# Substitutions in a minibinder against a gene transfer agent protein

The target was a gene transfer agent protein from Hyphomicrobiales.

Target sequence: MDPIHELRAAVITRLKADEGVKSFVVSRVYDRPPGGTLTPPYITMGPADAITDDADCIDGLEVTMQIDCWSWGSNEAYGSAEVSKLSGAVRAALHEAEIALPTNALAILRHRITRYQRESDGVTNRAIVSITAFVEVN

Starting binder sequence: SEPREEFRRKLKRIADEVIREVIESARRGEELDFDKYFRKFFKKYKRLKRRMAREYGLDSEEDKKFVFEVFRKLLRILYRVIEALERELRRQ

Computed backbone of the complex, before any changes:
């Protein structure tokens, strides 16, 4: 089974189940956002990369995965407070999380960096959460 | 089982060697790179796992789960050591 696919699905499941994350997004964690009008705040899965550790050790993959948090509106969503709190909940749910994968094995999952930006529309707040996973491929 | 405990002992010695390398690197004031030490430790774990499977038959599904959990627990210790040393280096 493809390790990136397994990890992405497991991350989505983990985020949907986390009480801290649910308090902001309910179940709005998407691999691909649905069409039409979206209700903030929500999470989308971003790009993922996998790098083989070296030529002698094809059984191990370093997977880097981006997770986007989106927020706009009034009160805490007017500025960066809501998106900062949401991305913090995402980090807390995932950093060092013990997650079972269907066929592969997650060795360690780490938060690497979160970057905050306001989108070009001047109103949408985005937190870009980067995580790294080391996966033993079976 | 006896092969499982032998695996644990051998992997612990490997983890201790990697941790000593981390400590020596920190004493030289070098920036610590978890990814580097992870790759070194993972490679040694895979070699040991393969050898124990071949030589002692340590390769049932339950054996594989056991050896992975030993690896994962030791890896967490390595990670925490690196974090602690990075924090100490920042104070200097």
């Amino acid at each position: 089974m493809d390790p990136i696919h397994e990890l992405r699905a497991a991350v989505i499941t983990r985020l949907k189940a986390d009480e801290g994350v649910k308090s902001f997004v309910v179940s709005r964690v998407y691999d691909r956002p649905p069409g039409g009008t979206l209700t903030p705040p929500y999470i989308t899965m971003g790009p993922a990369d996998a790098i083989t550790d070296d030529a002698d050790c094809i059984d191990g993959l370093e997977v880097t995965m981006q997770i986007d948090c989106w927020s706009w509106g009034s009160n805490e969503a007017y500025g960066s407070a809501e998106v900062s709190k949401l991305s913090g909940a995402v980090r807390a749910a995932l950093h060092e999380a013990e997650i079972a994968l269907p066929t592969n094995a997650l060795a360690i999952l780490r938060h690497r960096i979160t970057r905050y930006q306001r989108e070009s529309d001047g109103v949408t707040n985005r937190a870009i959460v980067s995580i790294t996973a080391f996966v033993e491929v079976n | 089982s006896e092969p499982r405990e032998e695996f644990r002992r051998k992997l612990k010695r490997i983890a201790d060697e990697v941790i000593r390398e981390v400590i020596e690197s920190a004493r030289r004031g070098e920036e610590l790179d978890f990814d580097k030490y992870f790759r070194k430790f993972f490679k040694k774990y895979k070699r040991l796992k393969r050898r124990m499977a071949r030589e002692y038959g340590l390769d049932s599904e339950e054996d594989k789960k056991f050896v992975f959990e030993v690896f994962r627990k030791l890896l967490r210790i390595l990670y925490r050591v690196i974090e602690a040393l990075e924090r100490e280096l920042r104070r200097q």

All structures and effects on binding described here were computational predictions, not measurements.

## Tyr45Asn + Arg80His

The Tyr45Asn + Arg80His mutant was predicted to engage the target less well than the starting design, which remained the baseline. On binder helix 2, Tyr45 had packed against and hydrogen-bonded to target Glu136, whereas the shorter asparagine found no lasting partner. On helix 3, His80 replaced a salt bridge to target Glu96 with a hydrogen bond. Either change could have been responsible.

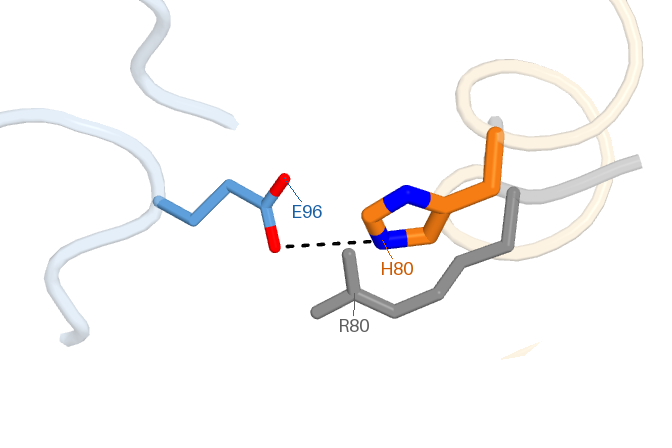
Arg80His beside target Glu96, with the old side chain gray, the new one orange and the target residue blue. Dashes in these pictures mark polar contacts in a single prediction; some don't hold up in repeat predictions, and the text doesn't count them.

## Phe38Leu + Arg72Lys

With Phe38Leu + Arg72Lys, the binder was expected to bind better, and both substitutions entered the baseline. Leu38 still lay against target Phe134, while Lys72 preserved the salt bridge to target Glu98 and the contact with target Ala107. Nearby, binder Arg39 reached target Phe134 and binder Lys43 paired with target Asp53. The benefit may therefore have come from a resettling of helix 2.

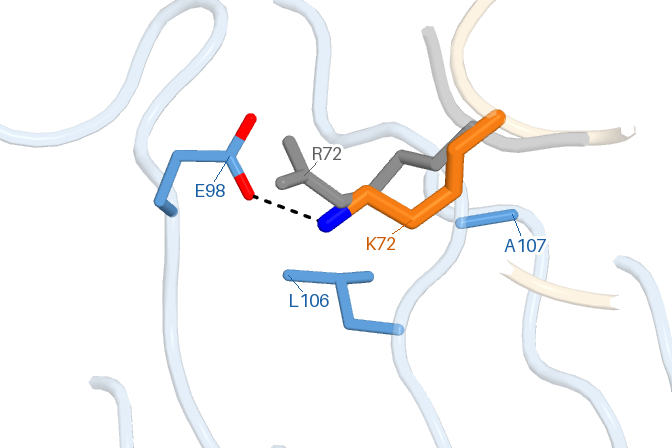
Arg72Lys with target Glu98, Leu106 and Ala107.

## Asp35Gln + Lys46Tyr + Phe68Trp

When Asp35Gln + Lys46Tyr + Phe68Trp was modeled, the complex was about as stable as before, and the baseline stood. Gln35 turned a like-charge approach to target Glu62 into a hydrogen bond but gave up a salt bridge to target Arg110. Tyr46 exchanged its salt bridge to target Glu136 for a hydrogen bond and packing, and Trp68 added contact with target Leu106. Gains and losses may have canceled.

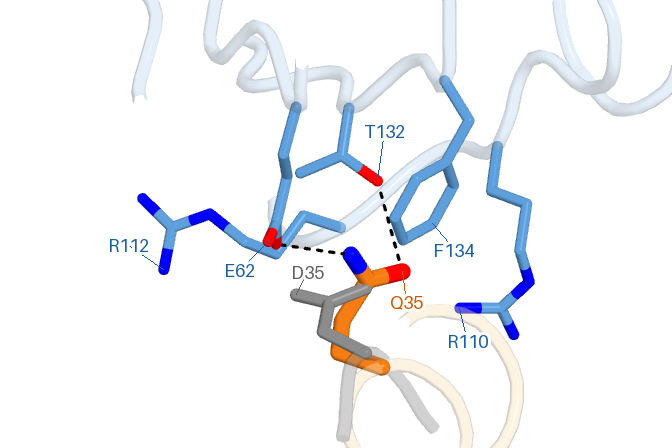
Asp35Gln with target Glu62, Arg110, Arg112, Thr132 and Phe134.

## Asp35Tyr + Phe71Ile

With Asp35Tyr + Phe71Ile in place, predicted binding fell sharply, and neither substitution was kept. In the baseline, Asp35 had paired with target Arg110 and Phe71 had rested against target Ala107. The mutant could not be placed reliably on the target, so its contacts offered no explanation.

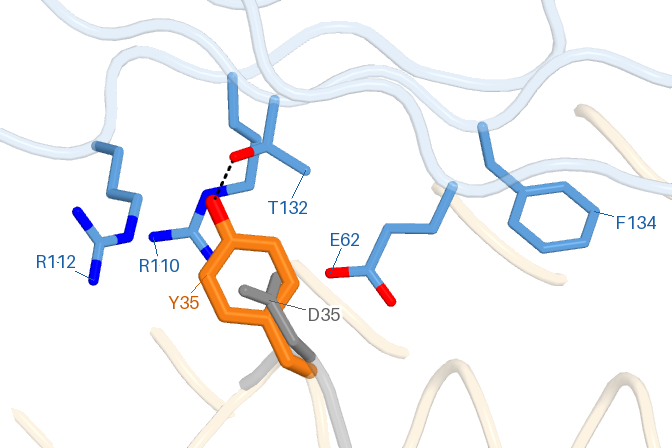
Asp35Tyr with target Glu62, Arg110, Arg112 and Phe134.

## Ala15Leu + Tyr45Arg

The Ala15Leu + Tyr45Arg mutant's computed engagement with the target weakened, leaving the baseline unchanged. Arg45 formed a salt bridge to target Glu136 in place of the tyrosine's packing and hydrogen bond, but binder Lys46 lost its own bridge to that carboxylate. The new cation may simply have displaced the old one. Position 15, on helix 1, had no steady target contact before or after, although an indirect effect remained possible.

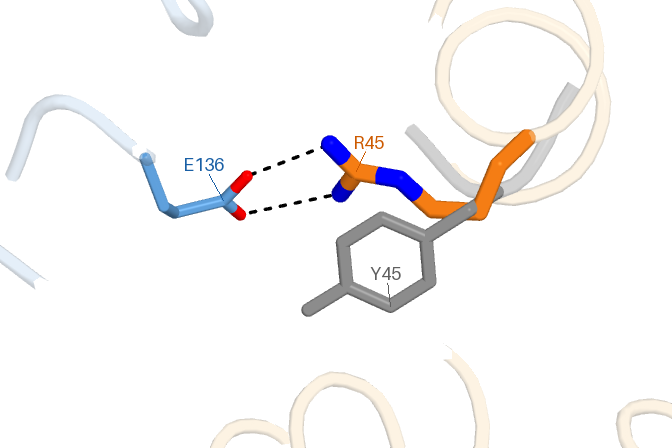
Tyr45Arg beside target Glu136.

## Glu6Leu + Phe68Ile + Tyr79Leu

Carrying Glu6Leu + Phe68Ile + Tyr79Leu, the binder was expected to bind far worse, and the mutant was dropped. Phe68 had covered target Ala105, Ala107 and Glu136, while Tyr79 had hydrogen-bonded to target His95 and touched target Ile108. Binder Glu6 had lacked any regular partner on the target. No dependable arrangement emerged for the mutant, so the loss could not be traced to particular contacts.

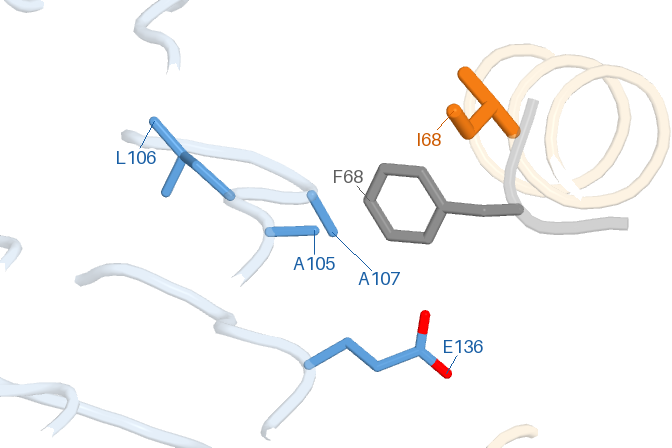
Phe68Ile, superimposed on the baseline's pose, with target Ala105, Leu106, Ala107 and Glu136.

## Phe42Tyr + Arg80Ile

When Phe42Tyr + Arg80Ile was modeled, the complex was stabilized, and this mutant became the baseline. Tyr42 kept the ring's contacts with target Phe134 and Glu136, shifted from target Leu61 and Val135 to Cys57 and Gly60, and hydrogen-bonded to Glu136. Ile80 surrendered the salt bridge to target Glu96 without replacing it. A phenolic hydroxyl suits a carboxylate, making Tyr42 the likelier contributor, though it was not tested alone.

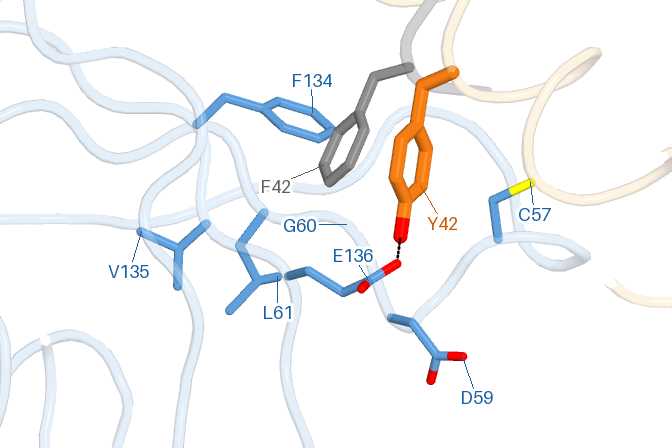
Phe42Tyr with target Cys57, Gly60, Phe134 and Glu136.

## Phe34Ala + Tyr42Phe + Tyr79Leu

With Phe34Ala + Tyr42Phe + Tyr79Leu in place, predicted binding fell, and the baseline was retained. Phe34 had lain across target Ile108 and Arg110, but alanine only grazed the arginine. Phe42 lacked the hydrogen bond to target Glu136, and Leu79 lacked the one to target His95. Binder Lys46 also lost its salt bridges to target Asp59 and Glu136, so the cost may have been widely spread.

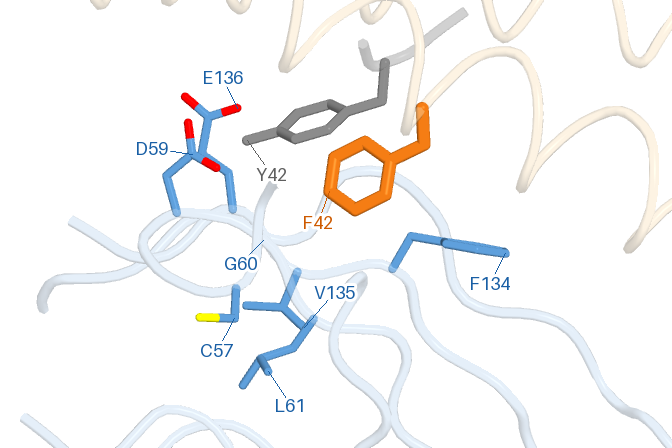
Tyr42Phe with target Cys57, Asp59, Gly60, Phe134 and Glu136.

## Ala15Leu + Tyr42Phe

The Ala15Leu + Tyr42Phe mutant's predicted engagement faded markedly, and it was set aside. Without its hydroxyl, the ring at 42 left target Cys57 and Glu136 and lay against target Gly60, Phe134 and Val135. Binder Tyr45 regained its hydrogen bond to target Glu136, apparently without compensating. Leu15 again stayed clear of the target, which pointed toward position 42, although the bulkier leucine could have disturbed the binder's own packing.

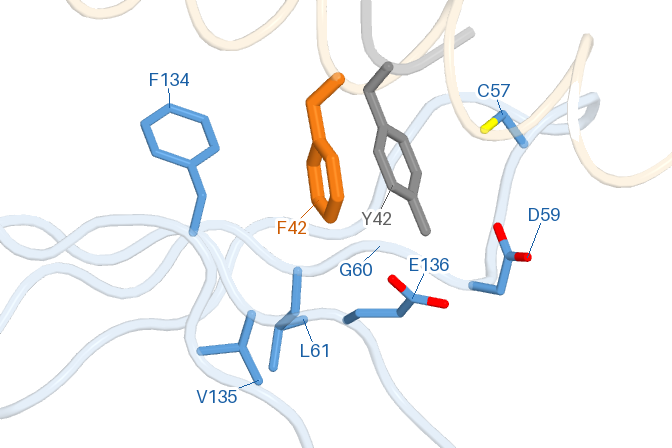
Tyr42Phe with target Cys57, Gly60, Phe134, Val135 and Glu136.

## Tyr42Ala + Phe68Trp + Leu75Phe

With Tyr42Ala + Phe68Trp + Leu75Phe, the binder was expected to bind much worse, and the baseline stood. Ala42 barely reached target Phe134 and lost the tyrosine's other contacts. Trp68 kept the same partners as phenylalanine, while Phe75 spread from target Ile108 onto Ala107 and Phe134. Removal of the ring at 42 was the simplest explanation, though crowding by the larger helix 3 residues could not be excluded.

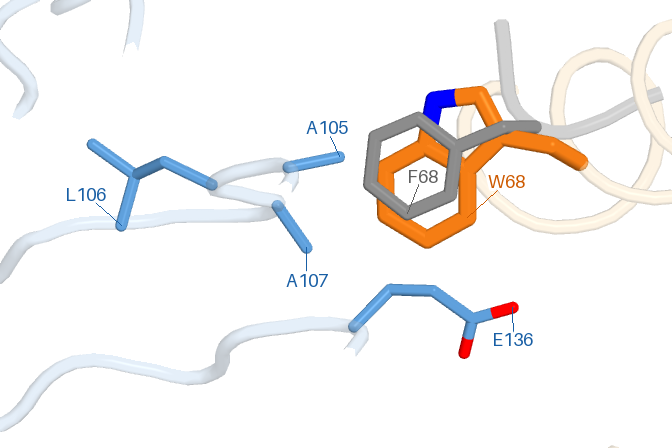
Phe68Trp with target Ala105, Leu106, Ala107 and Glu136.

## Lys43Arg + Phe68Met

When Lys43Arg + Phe68Met was modeled, the complex was greatly destabilized, and both substitutions were discarded. Lys43 had packed against target Asp54 and Cys57 and formed a salt bridge with the aspartate. Arginine, despite its equal charge, only brushed target Asp53. Met68 lost contact with target Leu106, and a flexible chain may have covered that strand less well than a flat ring.

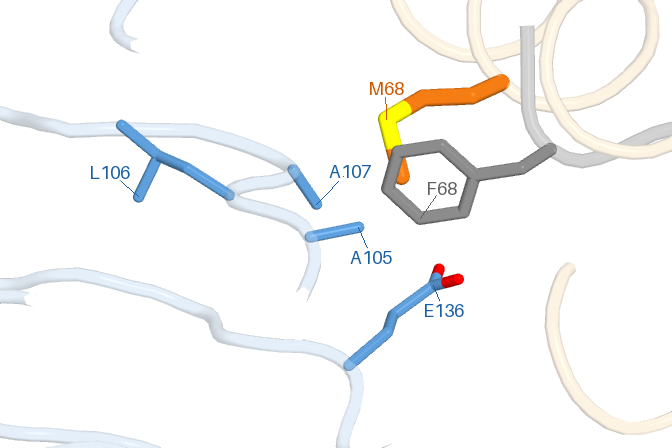
Phe68Met with target Ala105, Leu106, Ala107 and Glu136.

## Leu38Tyr + Lys49His + Tyr79Leu

With Leu38Tyr + Lys49His + Tyr79Leu in place, predicted binding rose, and all three joined the baseline. Tyr38 reached target Ala107 as well as Phe134. His49 gave up a salt bridge to target Glu136, and Leu79 lost the hydrogen bond to target His95 while staying against Glu96 and Ile108. Binder Phe34 gained contact with target Phe134, and binder Asp35 switched from target Arg110 to Arg112. Broader packing across the target's strands may have outweighed the polar losses.

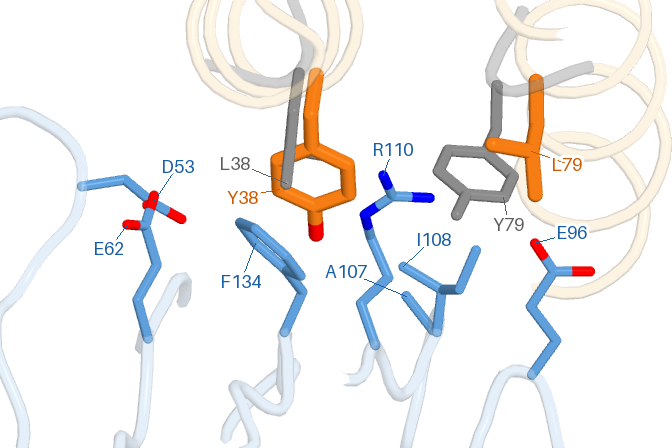
Tyr79Leu and Leu38Tyr with target Glu96, Ala107, Ile108, Arg110 and Phe134.

## Arg39Pro + Leu79His

The Arg39Pro + Leu79His mutant was computed to engage the target less well and was not carried forward. Pro39 removed a salt bridge to target Glu62 and placed a poor helix former within helix 2. His79 retained the leucine's packing partners and added hydrogen bonds to target Glu96 and Arg110. The proline was thus the more plausible liability.

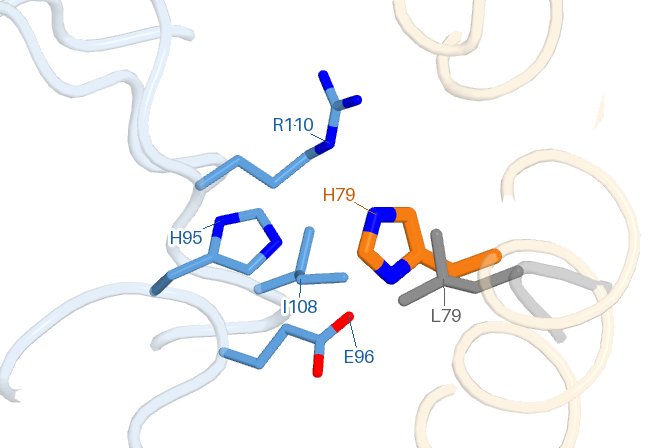
Leu79His with target His95, Glu96, Ile108 and Arg110.

## Tyr42Phe + Ile80Arg

Carrying Tyr42Phe + Ile80Arg, the binder was expected to bind about as well as the baseline, which was kept. Phe42 lost the hydrogen bond to target Glu136 but here packed against that residue, along with target Asp59 and Gly60. Arg80 restored the salt bridge to target Glu96. Either the bridge offset the missing hydroxyl, or the hydroxyl mattered less in this background.

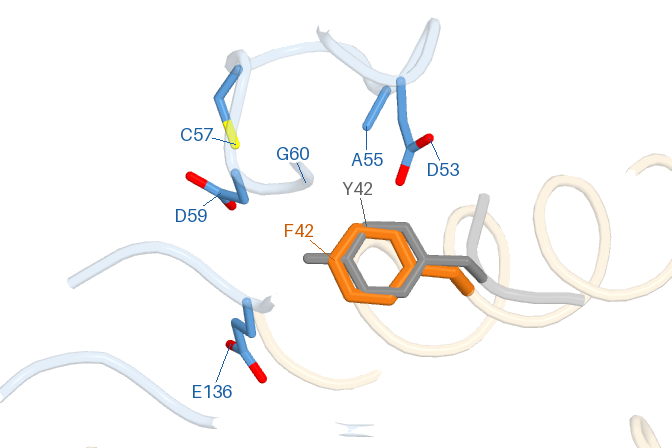
Tyr42Phe with target Cys57, Asp59, Gly60 and Glu136.

## Tyr38Leu + Tyr42Phe + Lys46Phe

When Tyr38Leu + Tyr42Phe + Lys46Phe was modeled, the complex was strongly destabilized, and the baseline held. Leu38 no longer reached target Ala107, and binder Phe34 came away from target Ile108 and Phe134. Phe42 could not hydrogen-bond to target Glu136, while Phe46 lay against target Asp59 and Glu136 without the lysine's salt bridges. Thinner packing and carboxylates covered by nonpolar rings probably both contributed.

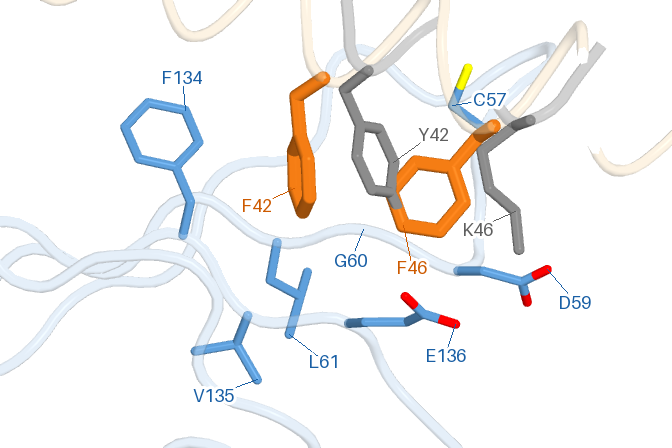
Tyr42Phe and Lys46Phe with target Asp59, Gly60, Phe134, Val135 and Glu136.

## Tyr42Phe + Lys46Phe + Phe71Leu

With Tyr42Phe + Lys46Phe + Phe71Leu in place, predicted binding dropped steeply, and none of these was adopted. The substitutions again removed polar partners of target Asp59 and Glu136, along with a ring at 71 that had only skimmed target Ala107. The mutant's position on the target was too uncertain for new contacts to be interpreted.

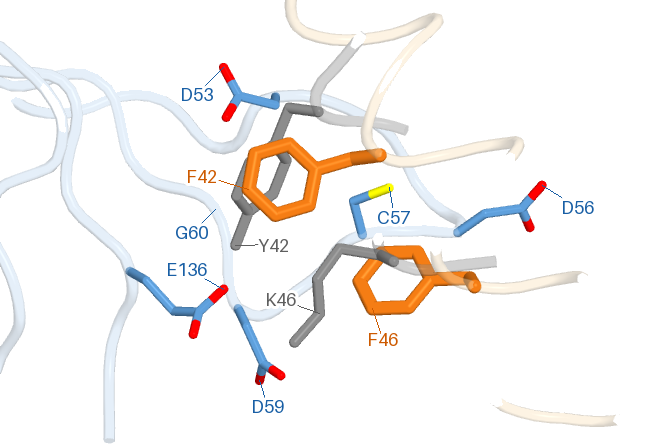
Tyr42Phe and Lys46Phe, superimposed on the baseline's pose, with target Cys57, Asp59, Gly60 and Glu136.

## Phe34Ala + His49Lys

The Phe34Ala + His49Lys mutant's modeled engagement weakened greatly, and the baseline stayed. Phe34 had spanned target Ile108, Arg110 and Phe134, whereas alanine scarcely met Arg110. Binder Tyr38 and Leu75 also slipped off target Ala107, suggesting that the ring had supported neighboring contacts. Lys49 recovered its salt bridge to target Glu136, but this did not rescue the mutant.

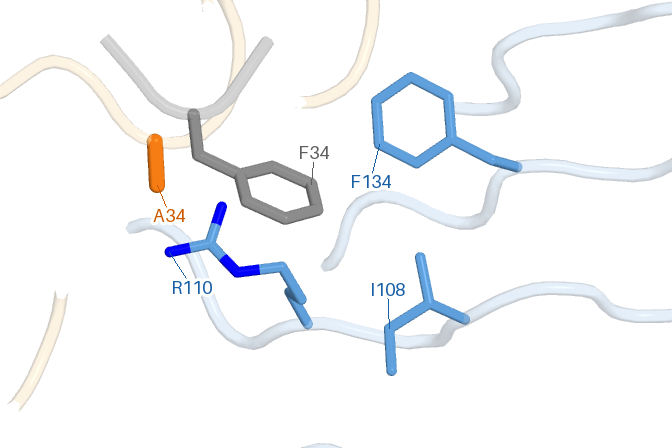
Phe34Ala with target Ile108, Arg110 and Phe134.

## Phe38Tyr + Phe42Tyr + Lys49His + Arg72Lys + Tyr79Leu + Arg80Ile

The best design overall carried these six substitutions and was predicted to bind far better than the starting design, with a confidently modeled interface.

Final binder sequence: SEPREEFRRKLKRIADEVIREVIESARRGEELDFDKYYRKFYKKYKRLHRRMAREYGLDSEEDKKFVFEVFKKLLRILLIVIEALERELRRQ

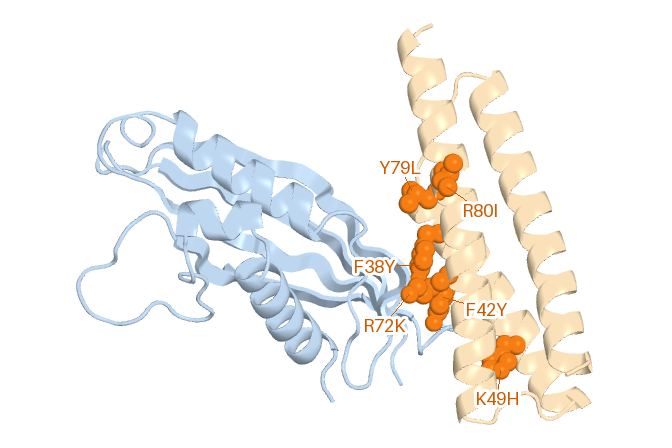
The whole final complex, with the target pale blue, the binder pale orange and the side chains that differ from the start as orange spheres.

## What the predictions favored

Because substitutions always came in groups, preferences at single positions remained inferences. Over the target's strand residues Ala105 to Ile108 and Phe134, the predictions favored broad nonpolar coverage from binder Phe34, Tyr38, Phe68, Leu75 and Leu79. Tryptophan at 68 was tolerated in one combination, and position 79 did not require a hydroxyl.

Around target Glu136 and the acidic loop from Asp53 to Asp59, they favored hydrogen-bond donors and cations: tyrosines at binder positions 42 and 45, and lysines at 43 and 46. Reverting to Phe42 broke even only alongside Arg80. Binder Arg39, Lys72 and Arg76 paired with further target glutamates, whereas the salt bridges from 49 and 80 were dispensable.

The changes to avoid, on these predictions, were alanine at binder position 34 or 42, proline at 39, nonaromatic residues at 45, 68 or 71, tyrosine at 35, arginine at 43, and phenylalanine at both 42 and 46. The favored binder laid rings and leucines across the target's strands and met its carboxylates with hydroxyls and positive charges.